# A nanobody against the helical face of a bacterial monooxygenase

The nanobody covers a helical surface on a bacterial antibiotic biosynthesis monooxygenase, where aromatic side chains and small alanines lie among charged and polar groups. All structures and effects on binding described here come from computational prediction, not from experiment.

Target sequence: MLVNLVFVEVKPDKREEFRFATFANAAESRKESGIARFDVLEEKAEPFRFVLIEVFRDTEAEKKHKETAHYKKWRETVEPMMADDRKSVSCLSIDPPDPEW

Starting nanobody: QVQLVEYGGGSVQAGGYLRLSCVASGSISSLYGMGWYRQAPGKERELVASIFDNGKTLYADSVKGRFTISRDNAKNTVYLQMNSLKPEDTAVYYCAAASETGYYFQYWGQGTQVTVSS

The two are predicted to dock like this:
Amino acid sequence: MLVNLVFVEVKPDKREEFRFATFANAAESRKESGIARFDVLEEKAEPFRFVLIEVFRDTEAEKKHKETAHYKKWRETVEPMMADDRKSVSCLSIDPPDPEW
Amino acid sequence: QVQLVEYGGGSVQAGGYLRLSCVASGSISSLYGMGWYRQAPGKERELVASIFDNGKTLYADSVKGRFTISRDNAKNTVYLQMNSLKPEDTAVYYCAAASETGYYFQYWGQGTQVTVSS
Repeated sequence: MLVNLVFVEVKPDKREEFRFATFANAAESRKESGIARFDVLEEKAEPFRFVLIEVFRDTEAEKKHKETAHYKKWRETVEPMMADDRKSVSCLSIDPPDPEW
Repeated sequence: QVQLVEYGGGSVQAGGYLRLSCVASGSISSLYGMGWYRQAPGKERELVASIFDNGKTLYADSVKGRFTISRDNAKNTVYLQMNSLKPEDTAVYYCAAASETGYYFQYWGQGTQVTVSS
């Protein structure tokens, strides 16, 4: 599977609004048949820093995700909340096997 | 359009409790979530609690474990139960709502004053 690790640093006064918008987008993203997981994490020591774990069944699923209304709403809403450009690391799953994700 | 009206503000001593309510009317079927903001004098407005249409809730760290947001869909009402109140909780509290057009709060109530004296 294609696994994106997305790192987001948020302006401290926007942390709760970012959490609200991102929880909404994650719930809609989990309804997409091409998404196996969509996890929202915050860093324990610096809780205005977030990690999204996005697990796509293939690259077409990722492309379709970025075309959805809920993704576009999320991008537009959260972009001004970010303290820095978001970073991502694109990975391929190797363990556990794909059916177990 | 959506109208939001807050009730239940007032004055209480530290350690006390208050319950705020927010009655929503208008095109409320389009709402994705509701929340409570507060603004103390000279400070920025902050989101302290929110509830989604699926019942999931979020809290700011400053109120977690003391405040509880809940919803009564039959009355179109959202509540904020505020326990163990501190002088730092003194603020104007605003009810807010988010529609499906975006993941942000676009509808606002008039605000209700909460004052916690030591």

Numbering runs sequentially along each chain, without an antibody scheme. At the start, the binder's CDR2 loop covers target Arg19, Phe20, Phe23 and Ala24. CDR3 reaches from target Phe20 to the helix bearing Lys73, Trp74 and Thr77, while the framework meets target Arg15, Glu16 and Glu17. Every substitution is made in the binder, on the best design so far, called the current lead.

## CDR3 beside target Lys73 and Thr77

Changing Thr101 to Asp, Gly102 to Ser and Tyr104 to Ala seems, in the prediction, to help binding. Positions 101 and 102 only graze target Lys73 before and after, and Ser102 also brushes Thr77. Ala104 gives up most of the tyrosine's contact with target Thr77. These contacts do not explain the gain, and no substitution can take sole credit. All three are carried forward.

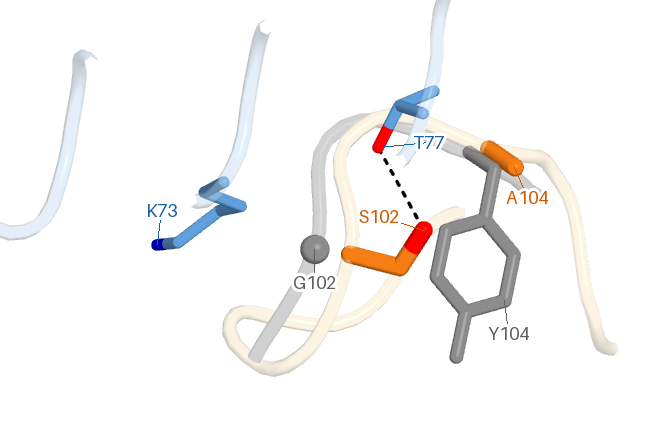
Gly102 to Ser and Tyr104 to Ala near target Lys73 and Thr77, with old side chains gray, new ones orange and target residues blue. These views use one predicted model apiece and draw its polar contacts as dashes; a bond that most other predictions lack is treated as absent in the text.

## CDR1 and CDR2 over target Phe20 and Phe23

There is reason to expect that Ser50 to Asn, Phe52 to Leu and Tyr59 to Leu together make binding much weaker. Positions 50 and 52 keep their partners, but the backbone hydrogen bond from 59 to target Arg19 disappears. Binder Tyr37 and Leu47 also lose target Glu17, and a new hydrogen bond from Tyr32 to target Glu28 apparently cannot compensate.

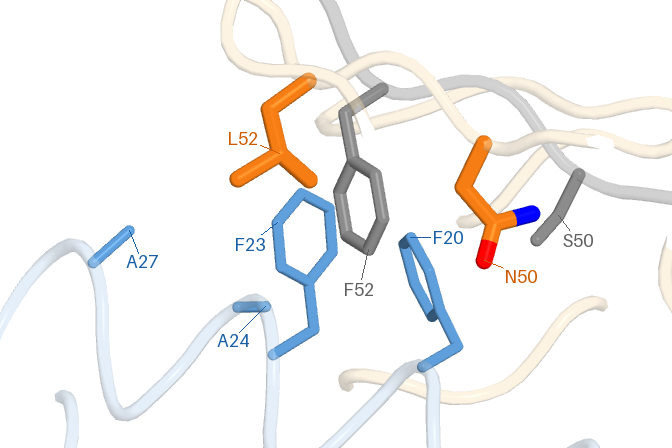
Phe52 to Leu and Ser50 to Asn near target Phe20, Phe23 and Ala24.

Against the current lead, the variant with Phe52 to Leu, Asp101 to Thr and Ser102 to Gly is predicted to bind far more weakly. All three positions keep their neighbors, although binder Ala60 loses target Glu16. Undoing the earlier CDR3 changes may contribute, but the contacts leave the size of the drop unexplained.

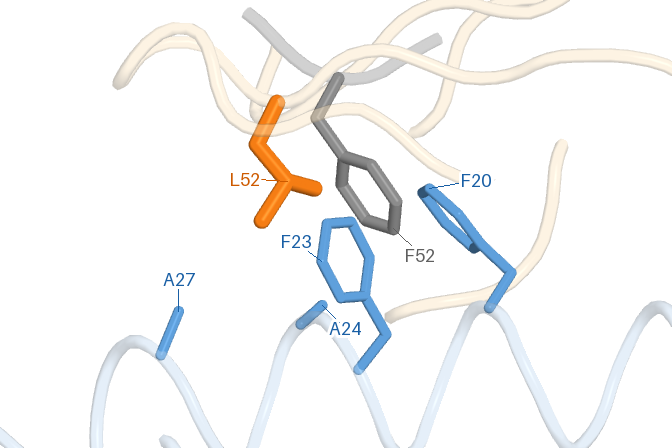
Phe52 to Leu beside target Phe20, Phe23 and Ala24.

With Tyr32 to Asn, Gly33 to Ala and Phe52 to Pro, the modelled grip is much looser. Ala33 gains contact with target Phe20, but Asn32 leaves target Ala24. Where Phe52 covers target Phe20, Phe23 and Ala24, proline merely skims Phe20. Losing that nonpolar cover is a plausible cause.

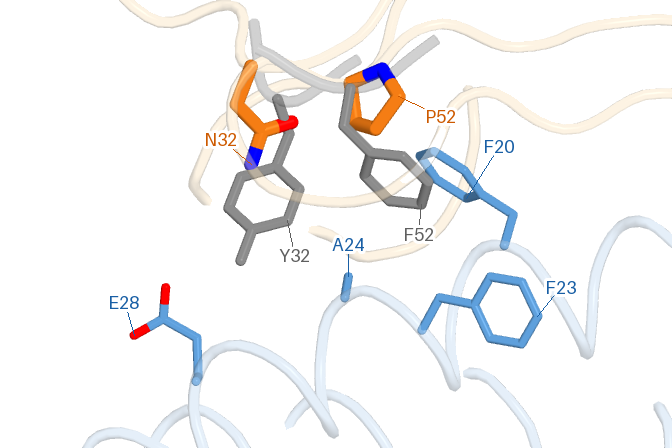
Phe52 to Pro and Tyr32 to Asn near target Phe20, Phe23, Ala24 and Glu28.

Combining Tyr32 to Lys, Lys56 to Thr and Leu58 to Phe seems to hurt predicted binding. Lys32 still meets target Ala24, and Thr56 keeps target Phe23 while removing a positive charge near target Arg30. Phe58 holds target Arg19 and Phe23 but loses Phe20, so a flat ring may fit here less well than branched leucine.

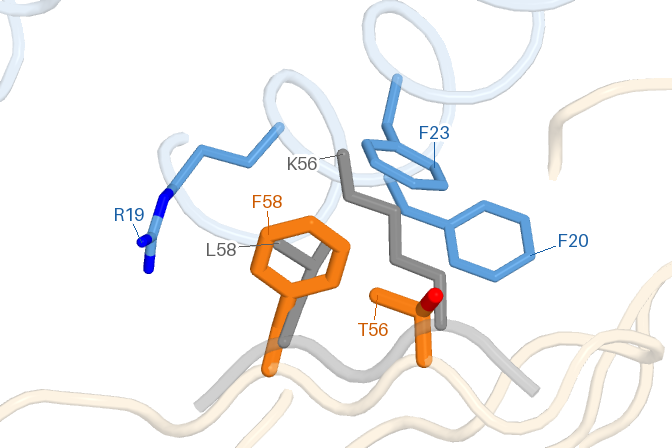
Leu58 to Phe and Lys56 to Thr near target Arg19, Phe20 and Phe23.

Tyr32 to Leu alone can be expected to make binding stronger. The tyrosine rests on target Ala24, whereas leucine lies against Phe20. It probably helps bury that ring, which binder Ser50, Phe52, Leu58, Ala98 and Phe105 already surround. Leu32 joins the current lead.

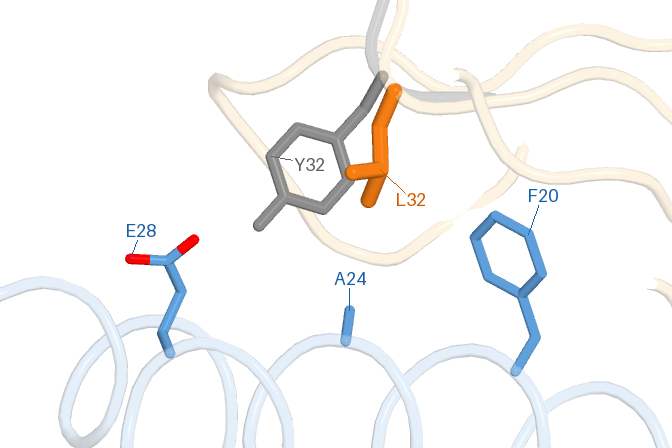
Tyr32 to Leu near target Phe20, Ala24 and Glu28.

Compared with this new lead, the Phe52 to Leu variant is predicted to bind about equally well. Leucine still covers target Phe20, Phe23 and Ala24, though binder Tyr103 loses target Ala21. An aromatic ring thus appears optional at 52. The earlier losses involving Leu52 may reflect its companion substitutions or the Tyr32 background. The lead keeps Phe52.

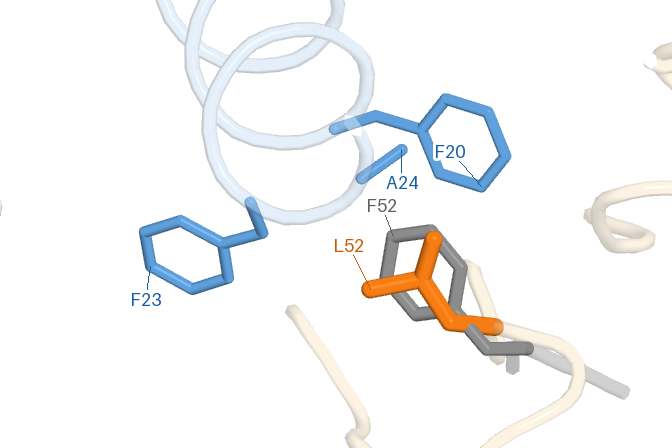
Phe52 to Leu against target Phe20, Phe23 and Ala24.

With Phe52 to Leu, Lys56 to Val and Gln106 to Thr, the computed grip is about as tight as before. Leu52 retains its partners, valine takes over lysine's contact with target Phe23, and position 106 has no stable contact either way. Lys56 may therefore serve mainly through its hydrocarbon stem. The lead is unchanged.

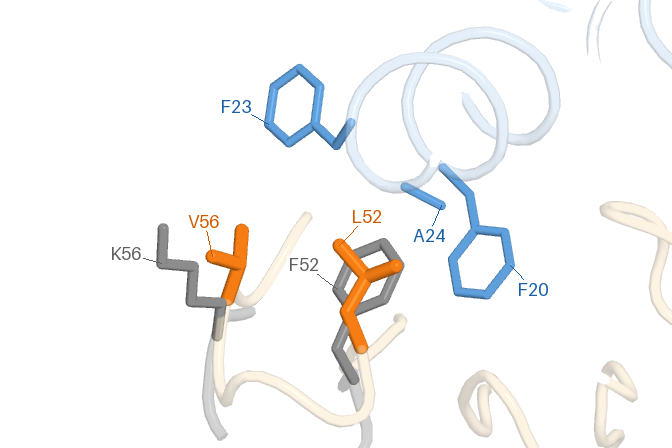
Phe52 to Leu and Lys56 to Val near target Phe20, Phe23 and Ala24.

## Across the face, from target Lys73 to Phe20

Glu100 to Leu seems not to matter for predicted binding. This position forms its hydrogen bond to target Lys73 through the backbone, which leucine supplies too. That probably explains why the negative charge is dispensable. Glu100 stays.

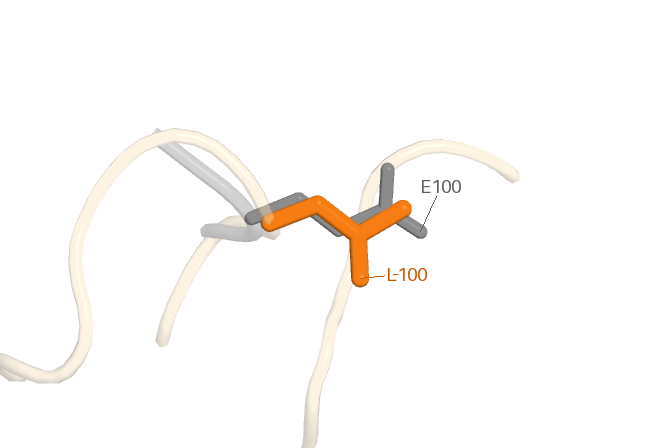
Glu100 to Leu, with no target residue close enough to be drawn.

There is reason to expect much weaker binding from Lys56 to Thr, Leu58 to Phe and Ala98 to Gly. Thr56 leaves target Phe23, Phe58 loses target Phe20, and Gly98 hardly reaches that ring. The binder shifts, pulling its Tyr37 and Leu47 off target Glu17 and bringing its Glu100 near the like-charged target Glu28. New contacts, from Leu32 to target Phe23 and Ser50 to target Glu16, do not rescue it. The Ala98 methyl may help seat the binder, but its effect is not isolated.

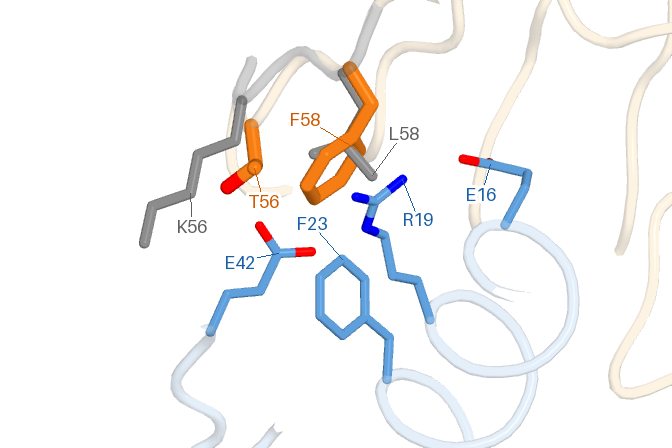
Leu58 to Phe and Lys56 to Thr near target Glu16, Arg19 and Phe23, with the old binder laid onto the new pose.

Relative to the current lead, the Phe105 to Ser variant is predicted to bind far more weakly. Phe105 lies against target Phe20, and small, polar serine presumably cannot replace that contact between rings. The variant cannot be placed reliably, so its own contacts are unknown.

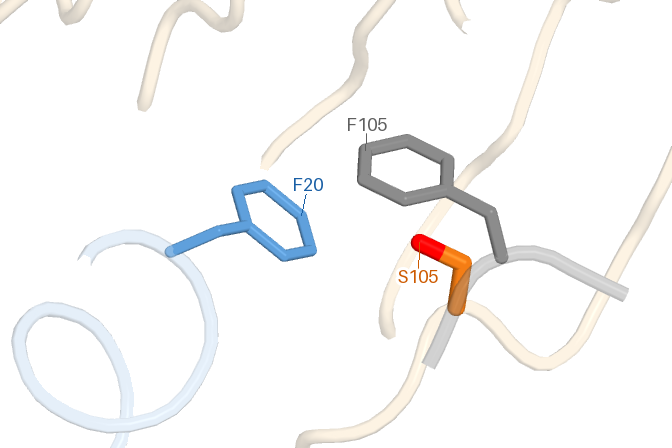
Phe105 to Ser beside target Phe20.

The Tyr103 to His variant has a much looser predicted grip. Tyrosine spans target Ala21, Ala24 and Asn25 on one helix and His70, Lys73, Trp74 and Thr77 on the other. Histidine keeps all these neighbors and adds a hydrogen bond to the Trp74 backbone, so the contacts alone do not explain the loss. Its smaller, more polar ring may fill the space less well.

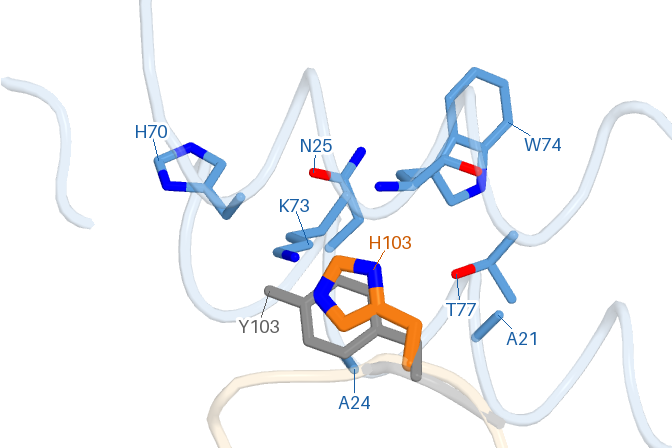
Tyr103 to His among target Ala21, Ala24, Asn25, His70, Lys73, Trp74 and Thr77.

Together, Phe52 to Leu, Lys56 to Val and Glu100 to Leu seem to leave modelled binding about the same. The contacts with target Phe20, Phe23 and Ala24 persist, as does the backbone bond to Lys73. Changes tolerated earlier remain tolerated in combination, and the lead stands.

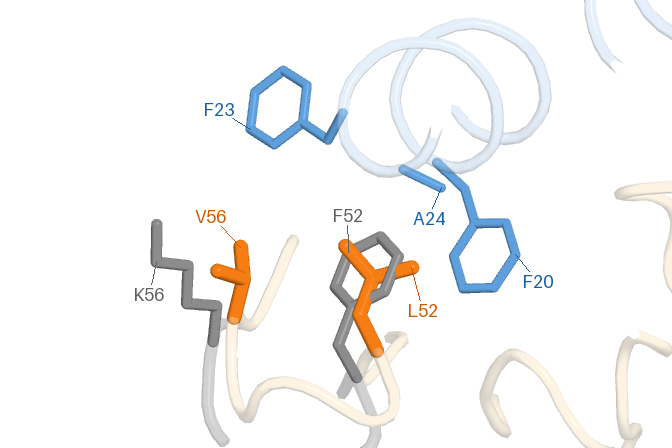
Phe52 to Leu and Lys56 to Val beside target Phe20, Phe23 and Ala24.

Leu58 to His, Ala98 to Lys and Asp101 to Glu are expected to weaken binding greatly. No dependable placement emerges for this variant. In the lead, Leu58 and Ala98 both touch target Phe20, while Asp101 only grazes target Lys73. Crowding polar or charged groups against Phe20 is a likely problem, though the three effects cannot be separated.

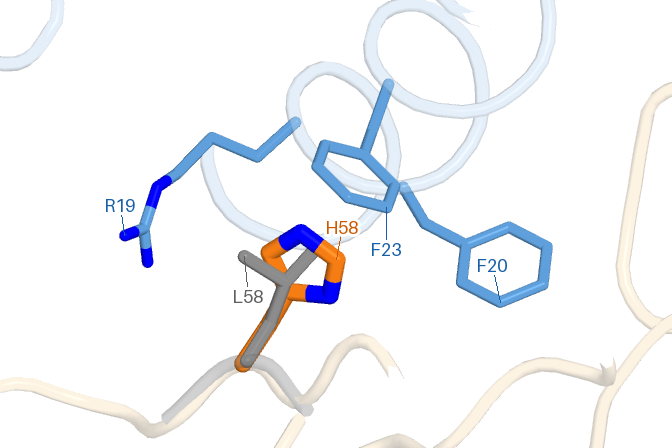
Leu58 to His near target Arg19, Phe20 and Phe23, with the variant laid onto the earlier design's pose.

## The groove between the helices and its rim

Set against the current lead, the variant with Lys56 to Ile, Tyr103 to Ser and Ala104 to Thr is computed to bind far more weakly. Ile56 keeps target Phe23, and Thr104 settles against target Thr77. Ser103, however, reaches only target Ala21 and Thr77, and binder Glu100 loses its bond to target Lys73. The vacated groove is the likeliest cause.

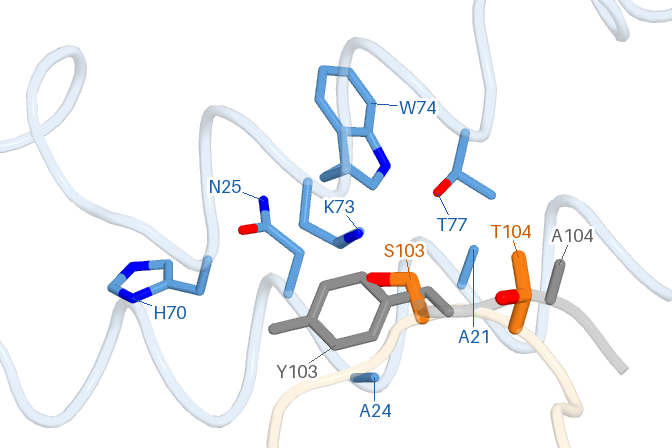
Tyr103 to Ser and Ala104 to Thr near target Ala21, Lys73, Trp74 and Thr77.

With Leu32 to Lys, the predicted grip is essentially no tighter or looser. Lysine keeps target Phe20, adds Ala24 and forms a salt bridge with Glu28, while binder Tyr103 loses target Thr77. The salt bridge may only repay the cost of stripping water from its charges. Leu32 stays.

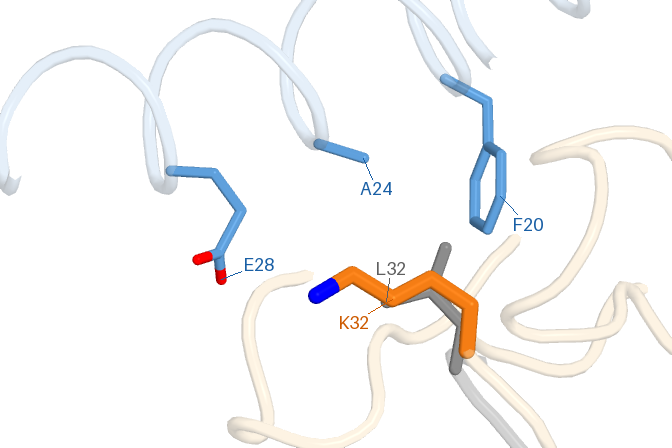
Leu32 to Lys near target Phe20, Ala24 and Glu28.

Tyr103 to Lys seems to hurt predicted binding severely, and the variant has no trustworthy bound structure. A flexible, positive chain is presumably a poor replacement for a broad ring beside target Lys73 and Trp74.

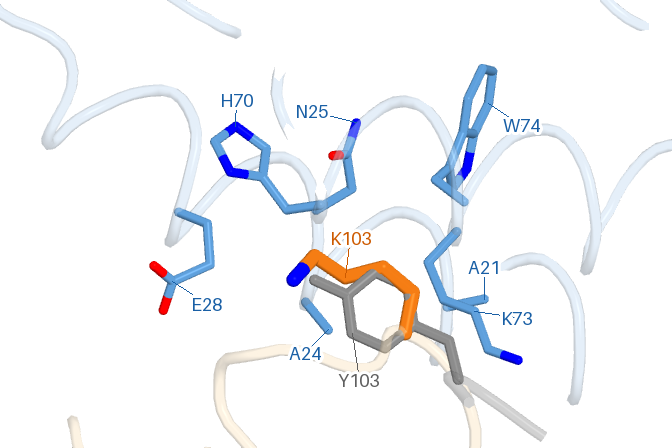
Tyr103 to Lys near target Asn25, His70, Lys73 and Trp74.

There is reason to expect that Tyr103 to Glu makes binding much weaker. Glutamate touches target Ala21, Ala24 and Trp74 and hydrogen-bonds to the Trp74 backbone, but loses Asn25, His70, Lys73 and Thr77. Binder Glu100 also loses its bond to target Lys73. Since both charges, histidine and serine all fare poorly, the groove probably favors tyrosine's size and aromatic surface.

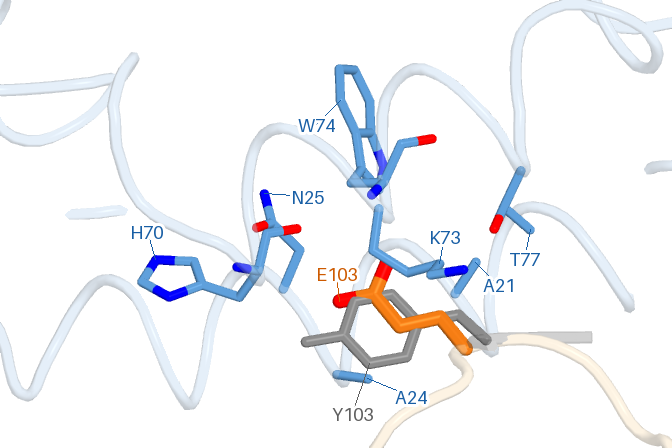
Tyr103 to Glu near target Ala21, Ala24, Lys73 and Trp74.

## The whole interface

The best design carries Tyr32 to Leu, Thr101 to Asp, Gly102 to Ser and Tyr104 to Ala. It is predicted to bind far better than the starting nanobody, with moderate confidence in its interface.

Final sequence: QVQLVEYGGGSVQAGGYLRLSCVASGSISSLLGMGWYRQAPGKERELVASIFDNGKTLYADSVKGRFTISRDNAKNTVYLQMNSLKPEDTAVYYCAAASEDSYAFQYWGQGTQVTVSS

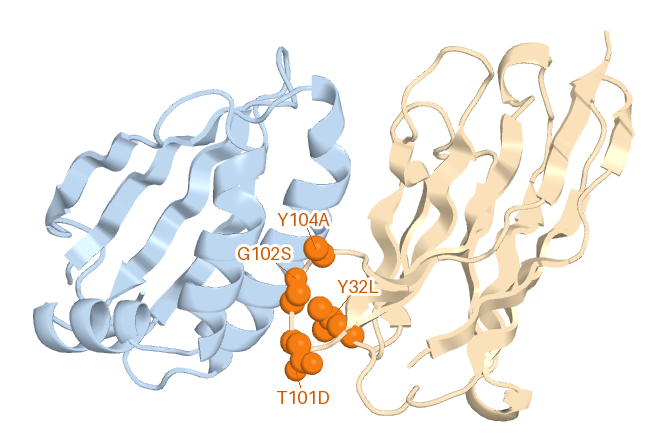
The final complex, with the target pale blue, the binder pale orange and side chains that differ from the start as orange spheres.

The predictions favor a tyrosine at binder position 103, between the helices, and a largely nonpolar enclosure around target Phe20. That enclosure uses aromatic Phe105, phenylalanine or leucine at 52, and leucine or lysine at 32. Evidence from combined substitutions also supports branched Leu58, small Ala98 and the set Asp101, Ser102 and Ala104, along with preserving the framework contacts to target Glu17 and the backbone bond from Tyr59 to target Arg19.

Binder positions 56 and 100 allow more freedom: valine can cover target Phe23, and leucine keeps the backbone bond to target Lys73. The predictions disfavor smaller or charged residues at 103, serine at 105, and combinations that put proline at 52, phenylalanine or histidine at 58, or glycine or lysine at 98. On this surface, they favor well-fitted nonpolar and aromatic contact over an added hydrogen bond or salt bridge.